# Substitutions in an antibody Fv against a Saprospiraceae DUF2007 domain-containing protein

The starting design was a 238-residue antibody Fv, modelled with both its heavy chain (HC) and light chain (LC) against a DUF2007 domain-containing protein from Saprospiraceae. All structures and binding effects described here were predicted, and none was measured experimentally.

Target sequence: MEGWKKIMTIKDNYLAELKRVFLSKNGIDAMLMSKSQESIKFSLNGIDLYVREGQFEIASILLFENEED

Starting design: VH: EVQLLESGGGLVQPGGSLRLSCAASGFTLTTALMSWVRQAPGKGLEWVSSISLGEGTTYYADSVKGRFTISRDNSKNTLYLQMNSLRAEDTAVYYCARDGPTSPRSYIVEFVWGQGTTVTVSS VL: QAVLTQPASLSASPGASASLTCTLRSGFSLRYYDFYWYQQKPGSPPQYLLRYGSDSEKQQGSGVPSRFSGSKDASANAGILLISGLQSEDEADYYCMIFHNSRLVFGGGTKLTVL

Predicted starting complex, target first:
């Protein structure tokens, strides 16, 4: 996806929305993409979290700082 | 308070090696994006290498790839740049830089520069 | 082919405002990038001034006066550093930067002269 960079894959749909909302509250443009049809060959179900190309680093820092709570 | 202090610069002949150190205080290295940025005399800023937060994925400018290695020692809270096969064009002031939270669990992310260490590659 | 282009020099009078531009290469979309700005005085390391992505996503560096501010000019595909109320100590080199492909991409720098 042009202008977007995948930051992580999240298996829990609820957690994915919480992370997207957290990033949005910190001014980071974030988007979730379902792995519906394209992901069936290895049974991995999840949601990809994308951020804008130039916000990937700031988003990564923010998510990491929150991870250990 | 975040502080970065580079050391290990000096005069070296072409083909030689040096190891730069960046002693960090006020934060844990794994919580921040750490970078080396250099500045040749009279020139602008040029990115050299980075190591990401967490697991520490490394990235290199094309001009140094295969010759320079970035690493960190979390027990010493120190970032390193191993520079091998040095060339005259590697002559520069080398800065350590950090992008990370201003304090633990802060949502404020701030970029910080070190003081620099000078590397001169000359016959 | 530079990703970020800055004018080599700019002059402005004490008390006036200076608008420093950092232009993205054609094909880069302004809306995808936060602009980082740094000041460097002779013989000193760079100092972080601020980061600007939008009015809702920005950060002023610690101790940086509010007369330094960031913006974007969509018509010029550029990040902007505005310095109002210019003082003699604002005479310095100014660099912009973006993150792109996990790299720090710097502009070439602008020498600001206050005269």

Numbering is sequential along each chain. The HC loops lay mainly along a helical stretch of the target, from E57 to N66, where they covered the hydrophobic I58, I61, L62 and F64. The LC loops mostly met the more polar surface around target R52, E53, G54 and Q55.

Trial 1. HC T30M, HC R105K and LC R51V together gave a variant expected to be a much weaker binder than the start. HC T30 had grazed target F64, HC R105 had formed a salt bridge with target D69, and the framework residue LC R51 had rested on target I58. The variant could not be placed reliably, and the loss could not be traced to one substitution.

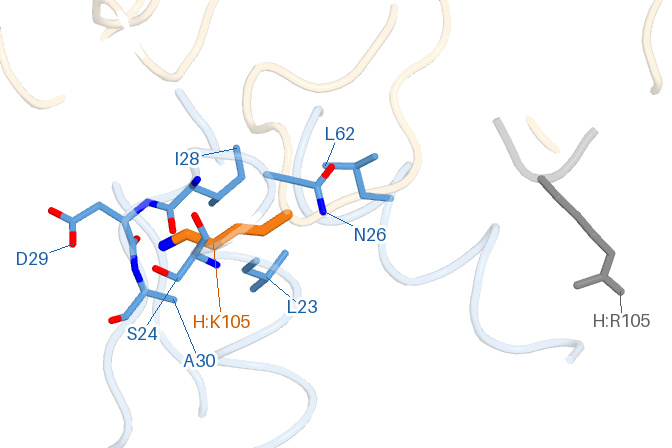
HC R105K laid onto the earlier pose, with the old side chain gray, the new one orange and target residues, including N26, D29 and L62, blue. These views use one predicted model apiece and draw its polar contacts as dashes; some don't hold up in repeat predictions, and the text doesn't count them.

Trial 2. HC Y107F, in CDR-H3, left predicted binding about the same. Both rings lay against target F22 and N66, suggesting that the hydroxyl added little in this setting. The start remained the working design.

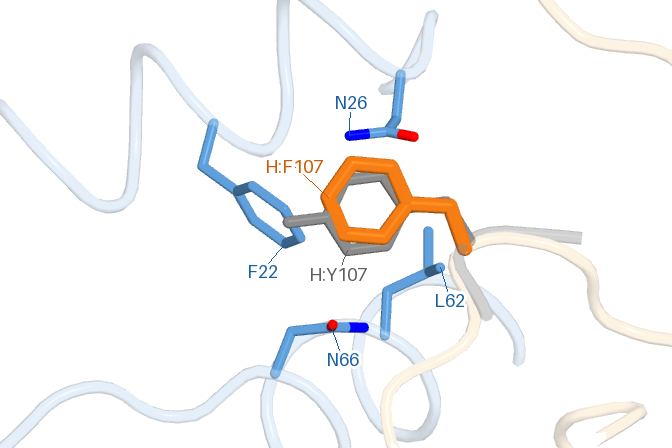
HC Y107F beside target F22, N26, L62 and N66.

Trial 3. With HC V109H, LC Y32R and LC F99R, the Fv was expected to be a far weaker binder. HC V109 had nestled among target I58, I61 and L62, LC Y32 had covered target G3 and R52, and LC F99 had met target E57. No dependable pose emerged. Polar or charged replacements may have spoiled this packing, but their effects were not separated.

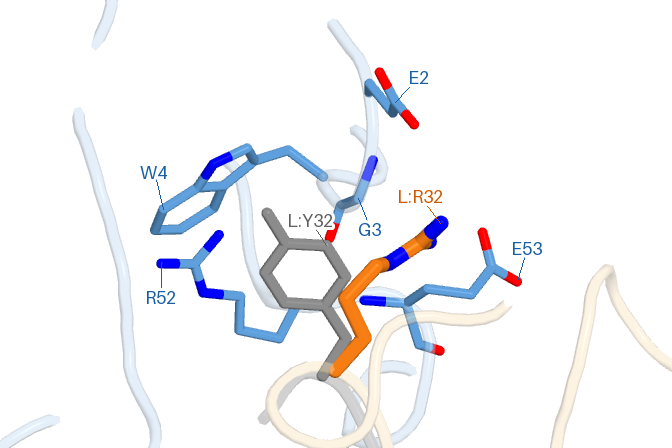
LC Y32R laid onto the earlier pose, near target E2, G3, W4, R52 and E53.

Trial 4. Combining HC T31S, HC L53F and LC Y32G was expected to produce a much weaker binder. HC T31 and L53 had shared target F64, with the leucine also reaching target S60 and I61. The set altered the shape of both HC side chains and removed the LC ring, but the resulting pose was too uncertain to show which mattered.

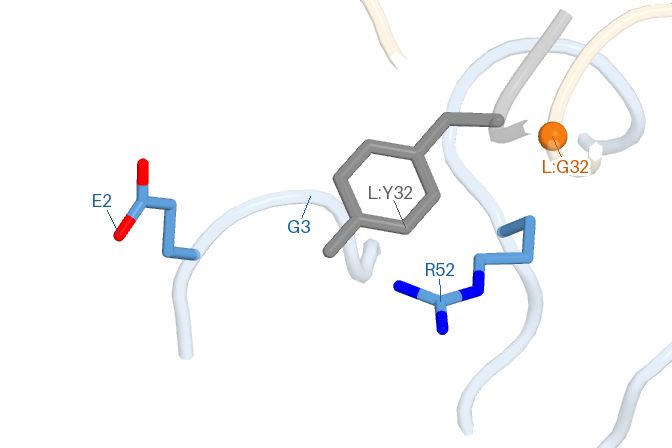
LC Y32G with target E2, G3 and R52.

Trial 5. LC Y33N alone gave what was expected to be a far weaker binder. This CDR-L1 tyrosine had lain across target loop residues E53 and G54, and without it no reliable pose was found. Asparagine probably could not replace the broad, flat surface of the ring.

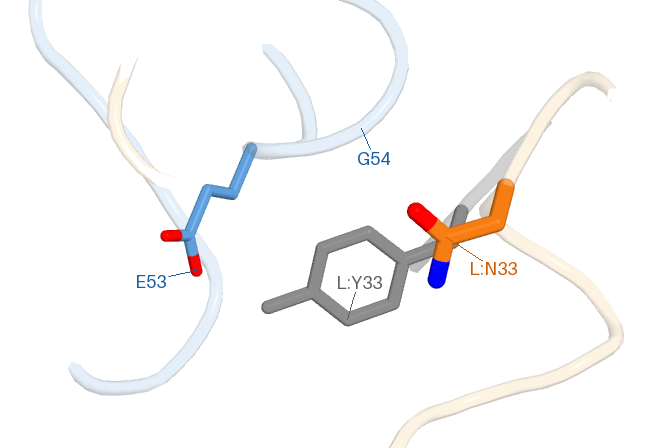
LC Y33N with target E53 and G54.

Trial 6. The LC E57N variant was expected to be a stronger binder and became the working design. This CDR-L2 position kept its contact with target G27 but gave up a hydrogen bond to target Q55. Removing a negative charge facing an acidic target may have helped, although no new contact explained the gain.

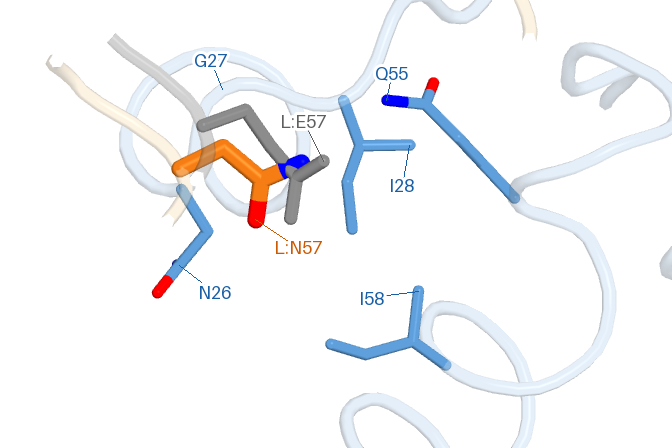
LC E57N among target N26, G27, I28, Q55 and I58.

Trial 7. HC P101R was expected to make a stronger binder, and it was carried forward. The CDR-H3 proline had leaned on target E65, whereas arginine lay against target L62 and hydrogen-bonded to its backbone. These contacts apparently outweighed the loss of a backbone hydrogen bond between HC R105 and target E65.

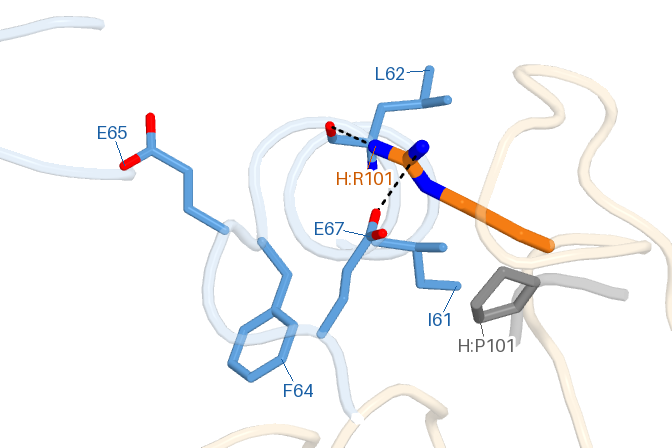
HC P101R near target I61, L62, F64, E65 and E67.

Trial 8. HC D99L, the reversion HC R101P and LC Y32G yielded a variant expected to be a stronger binder, and all three entered the working design. HC D99 had contacted only target I61, while leucine spanned target E57, I58 and I61, a plausible fit for this largely nonpolar patch. HC P101 returned to target E65, and HC R105 regained its backbone bond there. HC Y107 added contact with target E65 and a hydrogen bond to target N66. LC G32 lost the ring's packing against target E2, G3 and R52 but kept the main-chain bond to target G54. No single substitution could be credited.

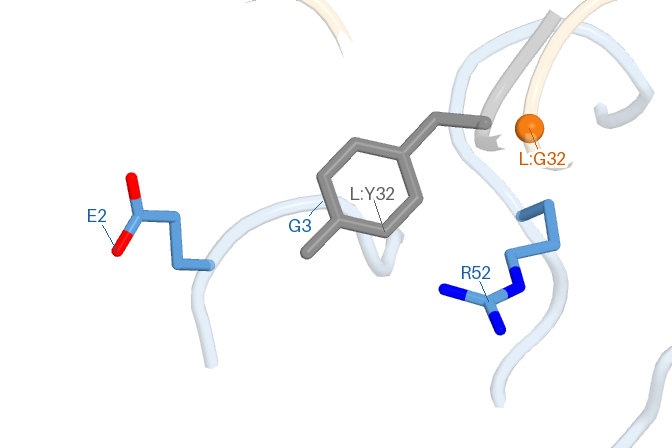
LC Y32G beside target E2, G3 and R52.

Trial 9. HC R105N was expected to give a binder of similar strength and was not kept. The salt bridge to target D69 disappeared while the backbone hydrogen bond to target E65 persisted, so the charge pair seemed dispensable.

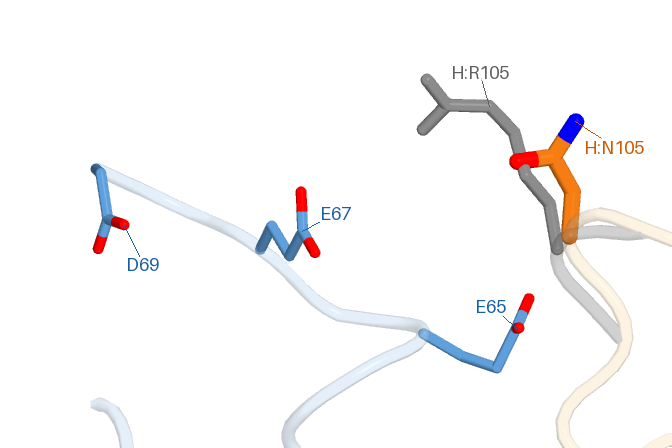
HC R105N with target E65, E67 and D69.

Trial 10. With LC R31A, predicted binding hardly moved, and the working design stood. The arginine had paired with target D29 but also sat near the positive target R52, whereas alanine only brushed target R52 and Q55. An attraction and a repulsion may have been lost together.

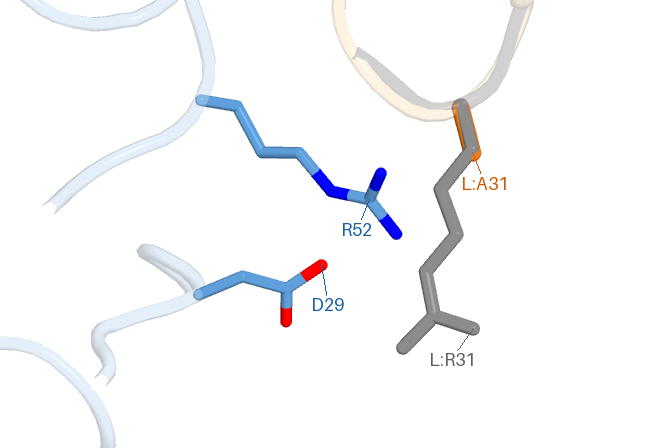
LC R31A with target D29 and R52.

Trial 11. After LC F99N, the Fv was expected to be a weaker binder. This CDR-L3 position still touched target E57, but HC L99 no longer did. HC Y107 also lost its contact with target E65 and its hydrogen bond to target N66, although HC P101 gained target I61. The phenyl ring may have helped seat CDR-H3 on the helix.

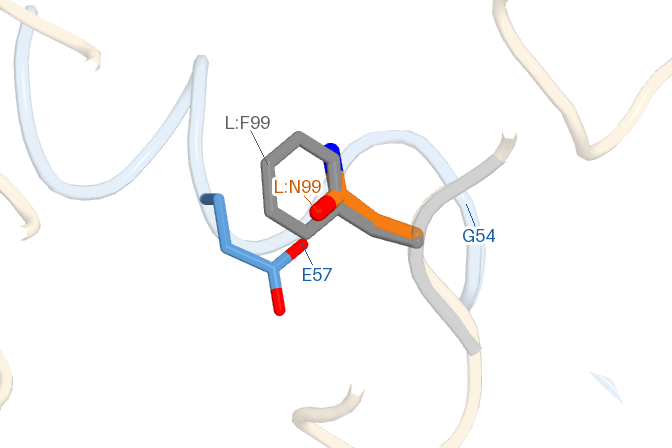
LC F99N near target G54 and E57.

Trial 12. HC R105E, HC Y107W and LC D34N were together expected to give a weaker binder. HC E105 lacked the arginine's bonds to target E65 and D69, and HC W107 kept only target F22. LC N34 lost the hydrogen bond to target Q55, and LC Y33 slipped off target E53. Glutamate was plausibly ill suited to the target's acidic C-terminus, but its share of the loss was unresolved.

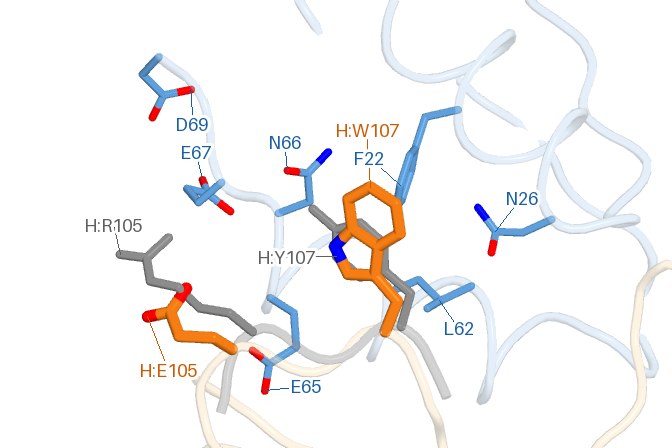
HC Y107W and HC R105E with target residues including F22, L62, E65, N66 and D69.

Trial 13. The LC N101D variant was expected to be neither a stronger nor a weaker binder, and it was set aside. Aspartate brought a like charge near target E53 yet preserved the backbone hydrogen bond to it, which may explain the tolerance.

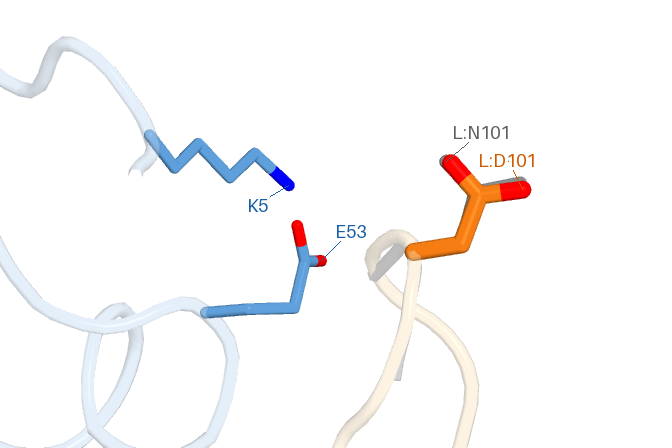
LC N101D with target K5 and E53.

Trial 14. HC G100K was expected to make the Fv a much weaker binder. Glycine had scarcely touched target I61. Lysine formed a salt bridge with target E65, and HC P101 gained target I61, but HC L99 lost target E57, and both HC R105 and HC Y107 lost interactions with target E65. Accommodating a long side chain probably disturbed CDR-H3 at a cost the salt bridge could not repay.

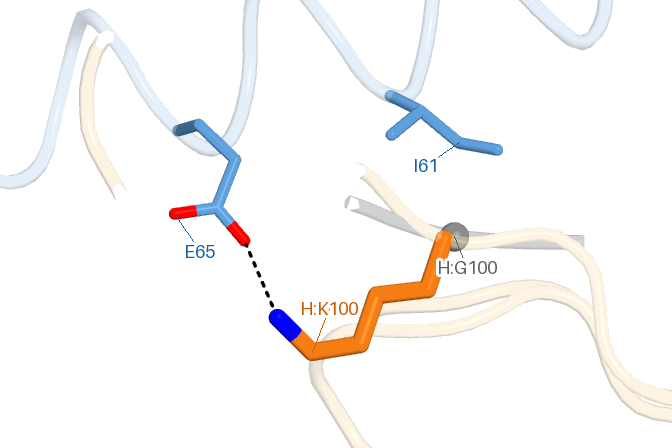
HC G100K beside target I61 and E65.

Trial 15. HC Y107W on its own was expected to give a comparable binder and was not adopted. Tryptophan retained target F22 while giving up the tyrosine's contacts with target L62, E65 and N66, so an aromatic contact with target F22 appeared sufficient. The loss in trial 12 therefore more likely arose from the other two substitutions or from the combination.

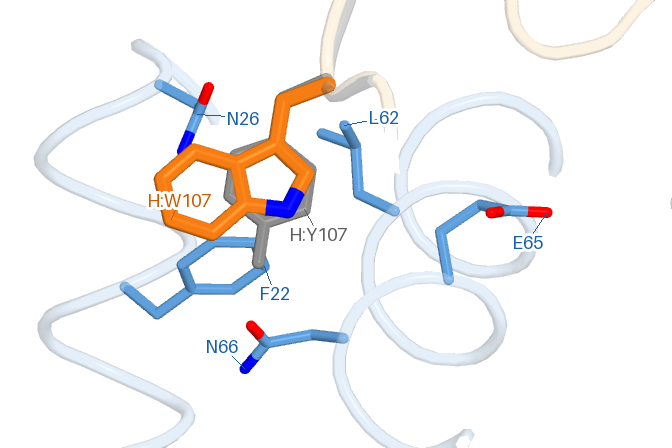
HC Y107W among target F22, N26, L62, E65 and N66.

Trial 16. For HC L53E, LC Y36R and LC S102W, the expected result was a weaker binder. HC E53 kept the leucine's contacts and hydrogen-bonded to target S60, while LC residue 36 stayed at the fringe of target I58. LC W102 exchanged a hydrogen bond to target K5 for packing against target F56, E57 and S60 and a backbone bond to target E57. LC N57 and N101 also gained hydrogen bonds, but HC T31, L99 and Y107 lost target F64, E57 and E65, respectively. A carboxylate beside hydrophobic target I61 and F64 may have been costly, though it was not tested alone.

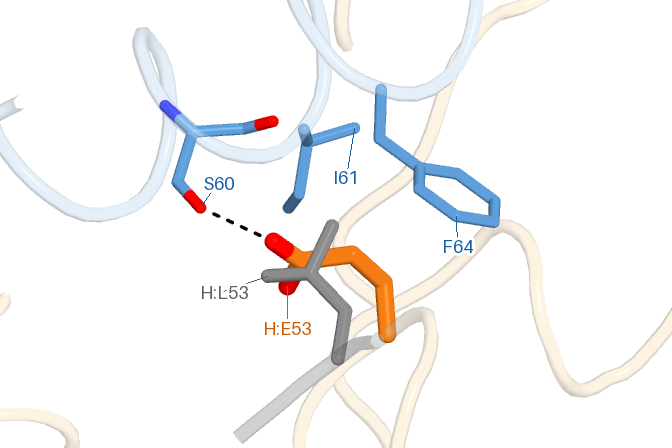
HC L53E with target S60, I61 and F64.

Trial 17. LC S56G made no appreciable difference to expected binding and was not retained. Both serine and glycine only skimmed target N26 and G27, consistent with a peripheral role for this CDR-L2 position.

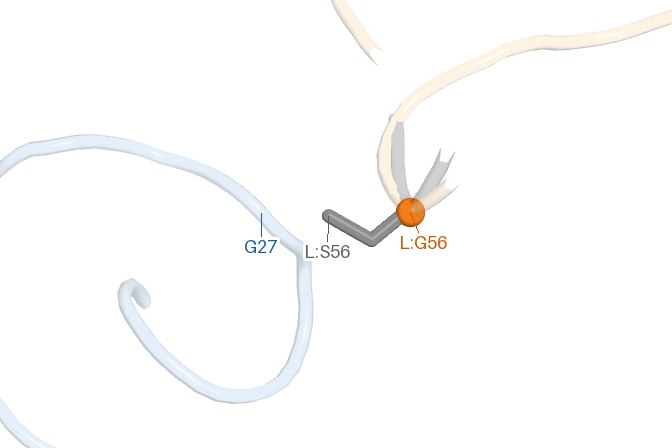
LC S56G near target G27.

The best design overall was that of trial 8, which differed from the start by HC D99L, LC Y32G and LC E57N. It was expected to be a much stronger binder than the start, and its interface was modelled with confidence.

Final design: VH: EVQLLESGGGLVQPGGSLRLSCAASGFTLTTALMSWVRQAPGKGLEWVSSISLGEGTTYYADSVKGRFTISRDNSKNTLYLQMNSLRAEDTAVYYCARLGPTSPRSYIVEFVWGQGTTVTVSS VL: QAVLTQPASLSASPGASASLTCTLRSGFSLRGYDFYWYQQKPGSPPQYLLRYGSDSNKQQGSGVPSRFSGSKDASANAGILLISGLQSEDEADYYCMIFHNSRLVFGGGTKLTVL

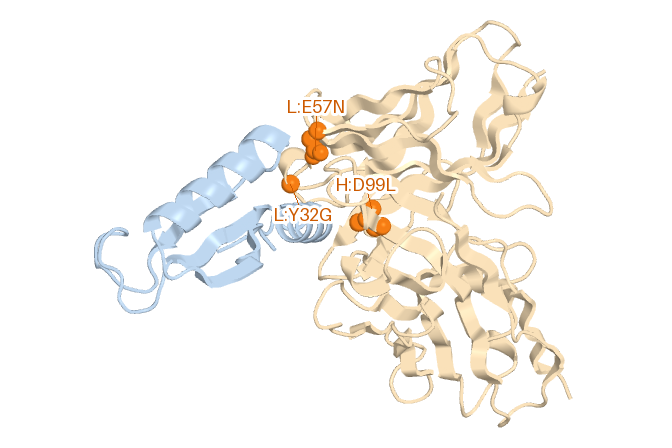
The final complex, with the target pale blue, the binder pale orange and the side chains that differ from the start as orange spheres.

The predictions favored a binder that covered target I58, I61, L62 and F64 with nonpolar side chains, here HC L53, L99 and V109. They favored glycine at HC 100 and aromatic rings at LC 33, over target E53 and G54, and at LC 99, against target E57. Tyrosine, phenylalanine and tryptophan each served at HC 107 against target F22, and neutral asparagine was preferred to glutamate at LC 57. Backbone hydrogen bonds at LC 32, LC 101 and HC 105 survived some side-chain changes. The predictions disfavored asparagine at LC 33 or 99, lysine at HC 100 and, less certainly, glutamate facing the target's hydrophobic patch or acidic tail. Added hydrogen bonds or salt bridges brought no predicted gain in variants that also lost packing along the helix.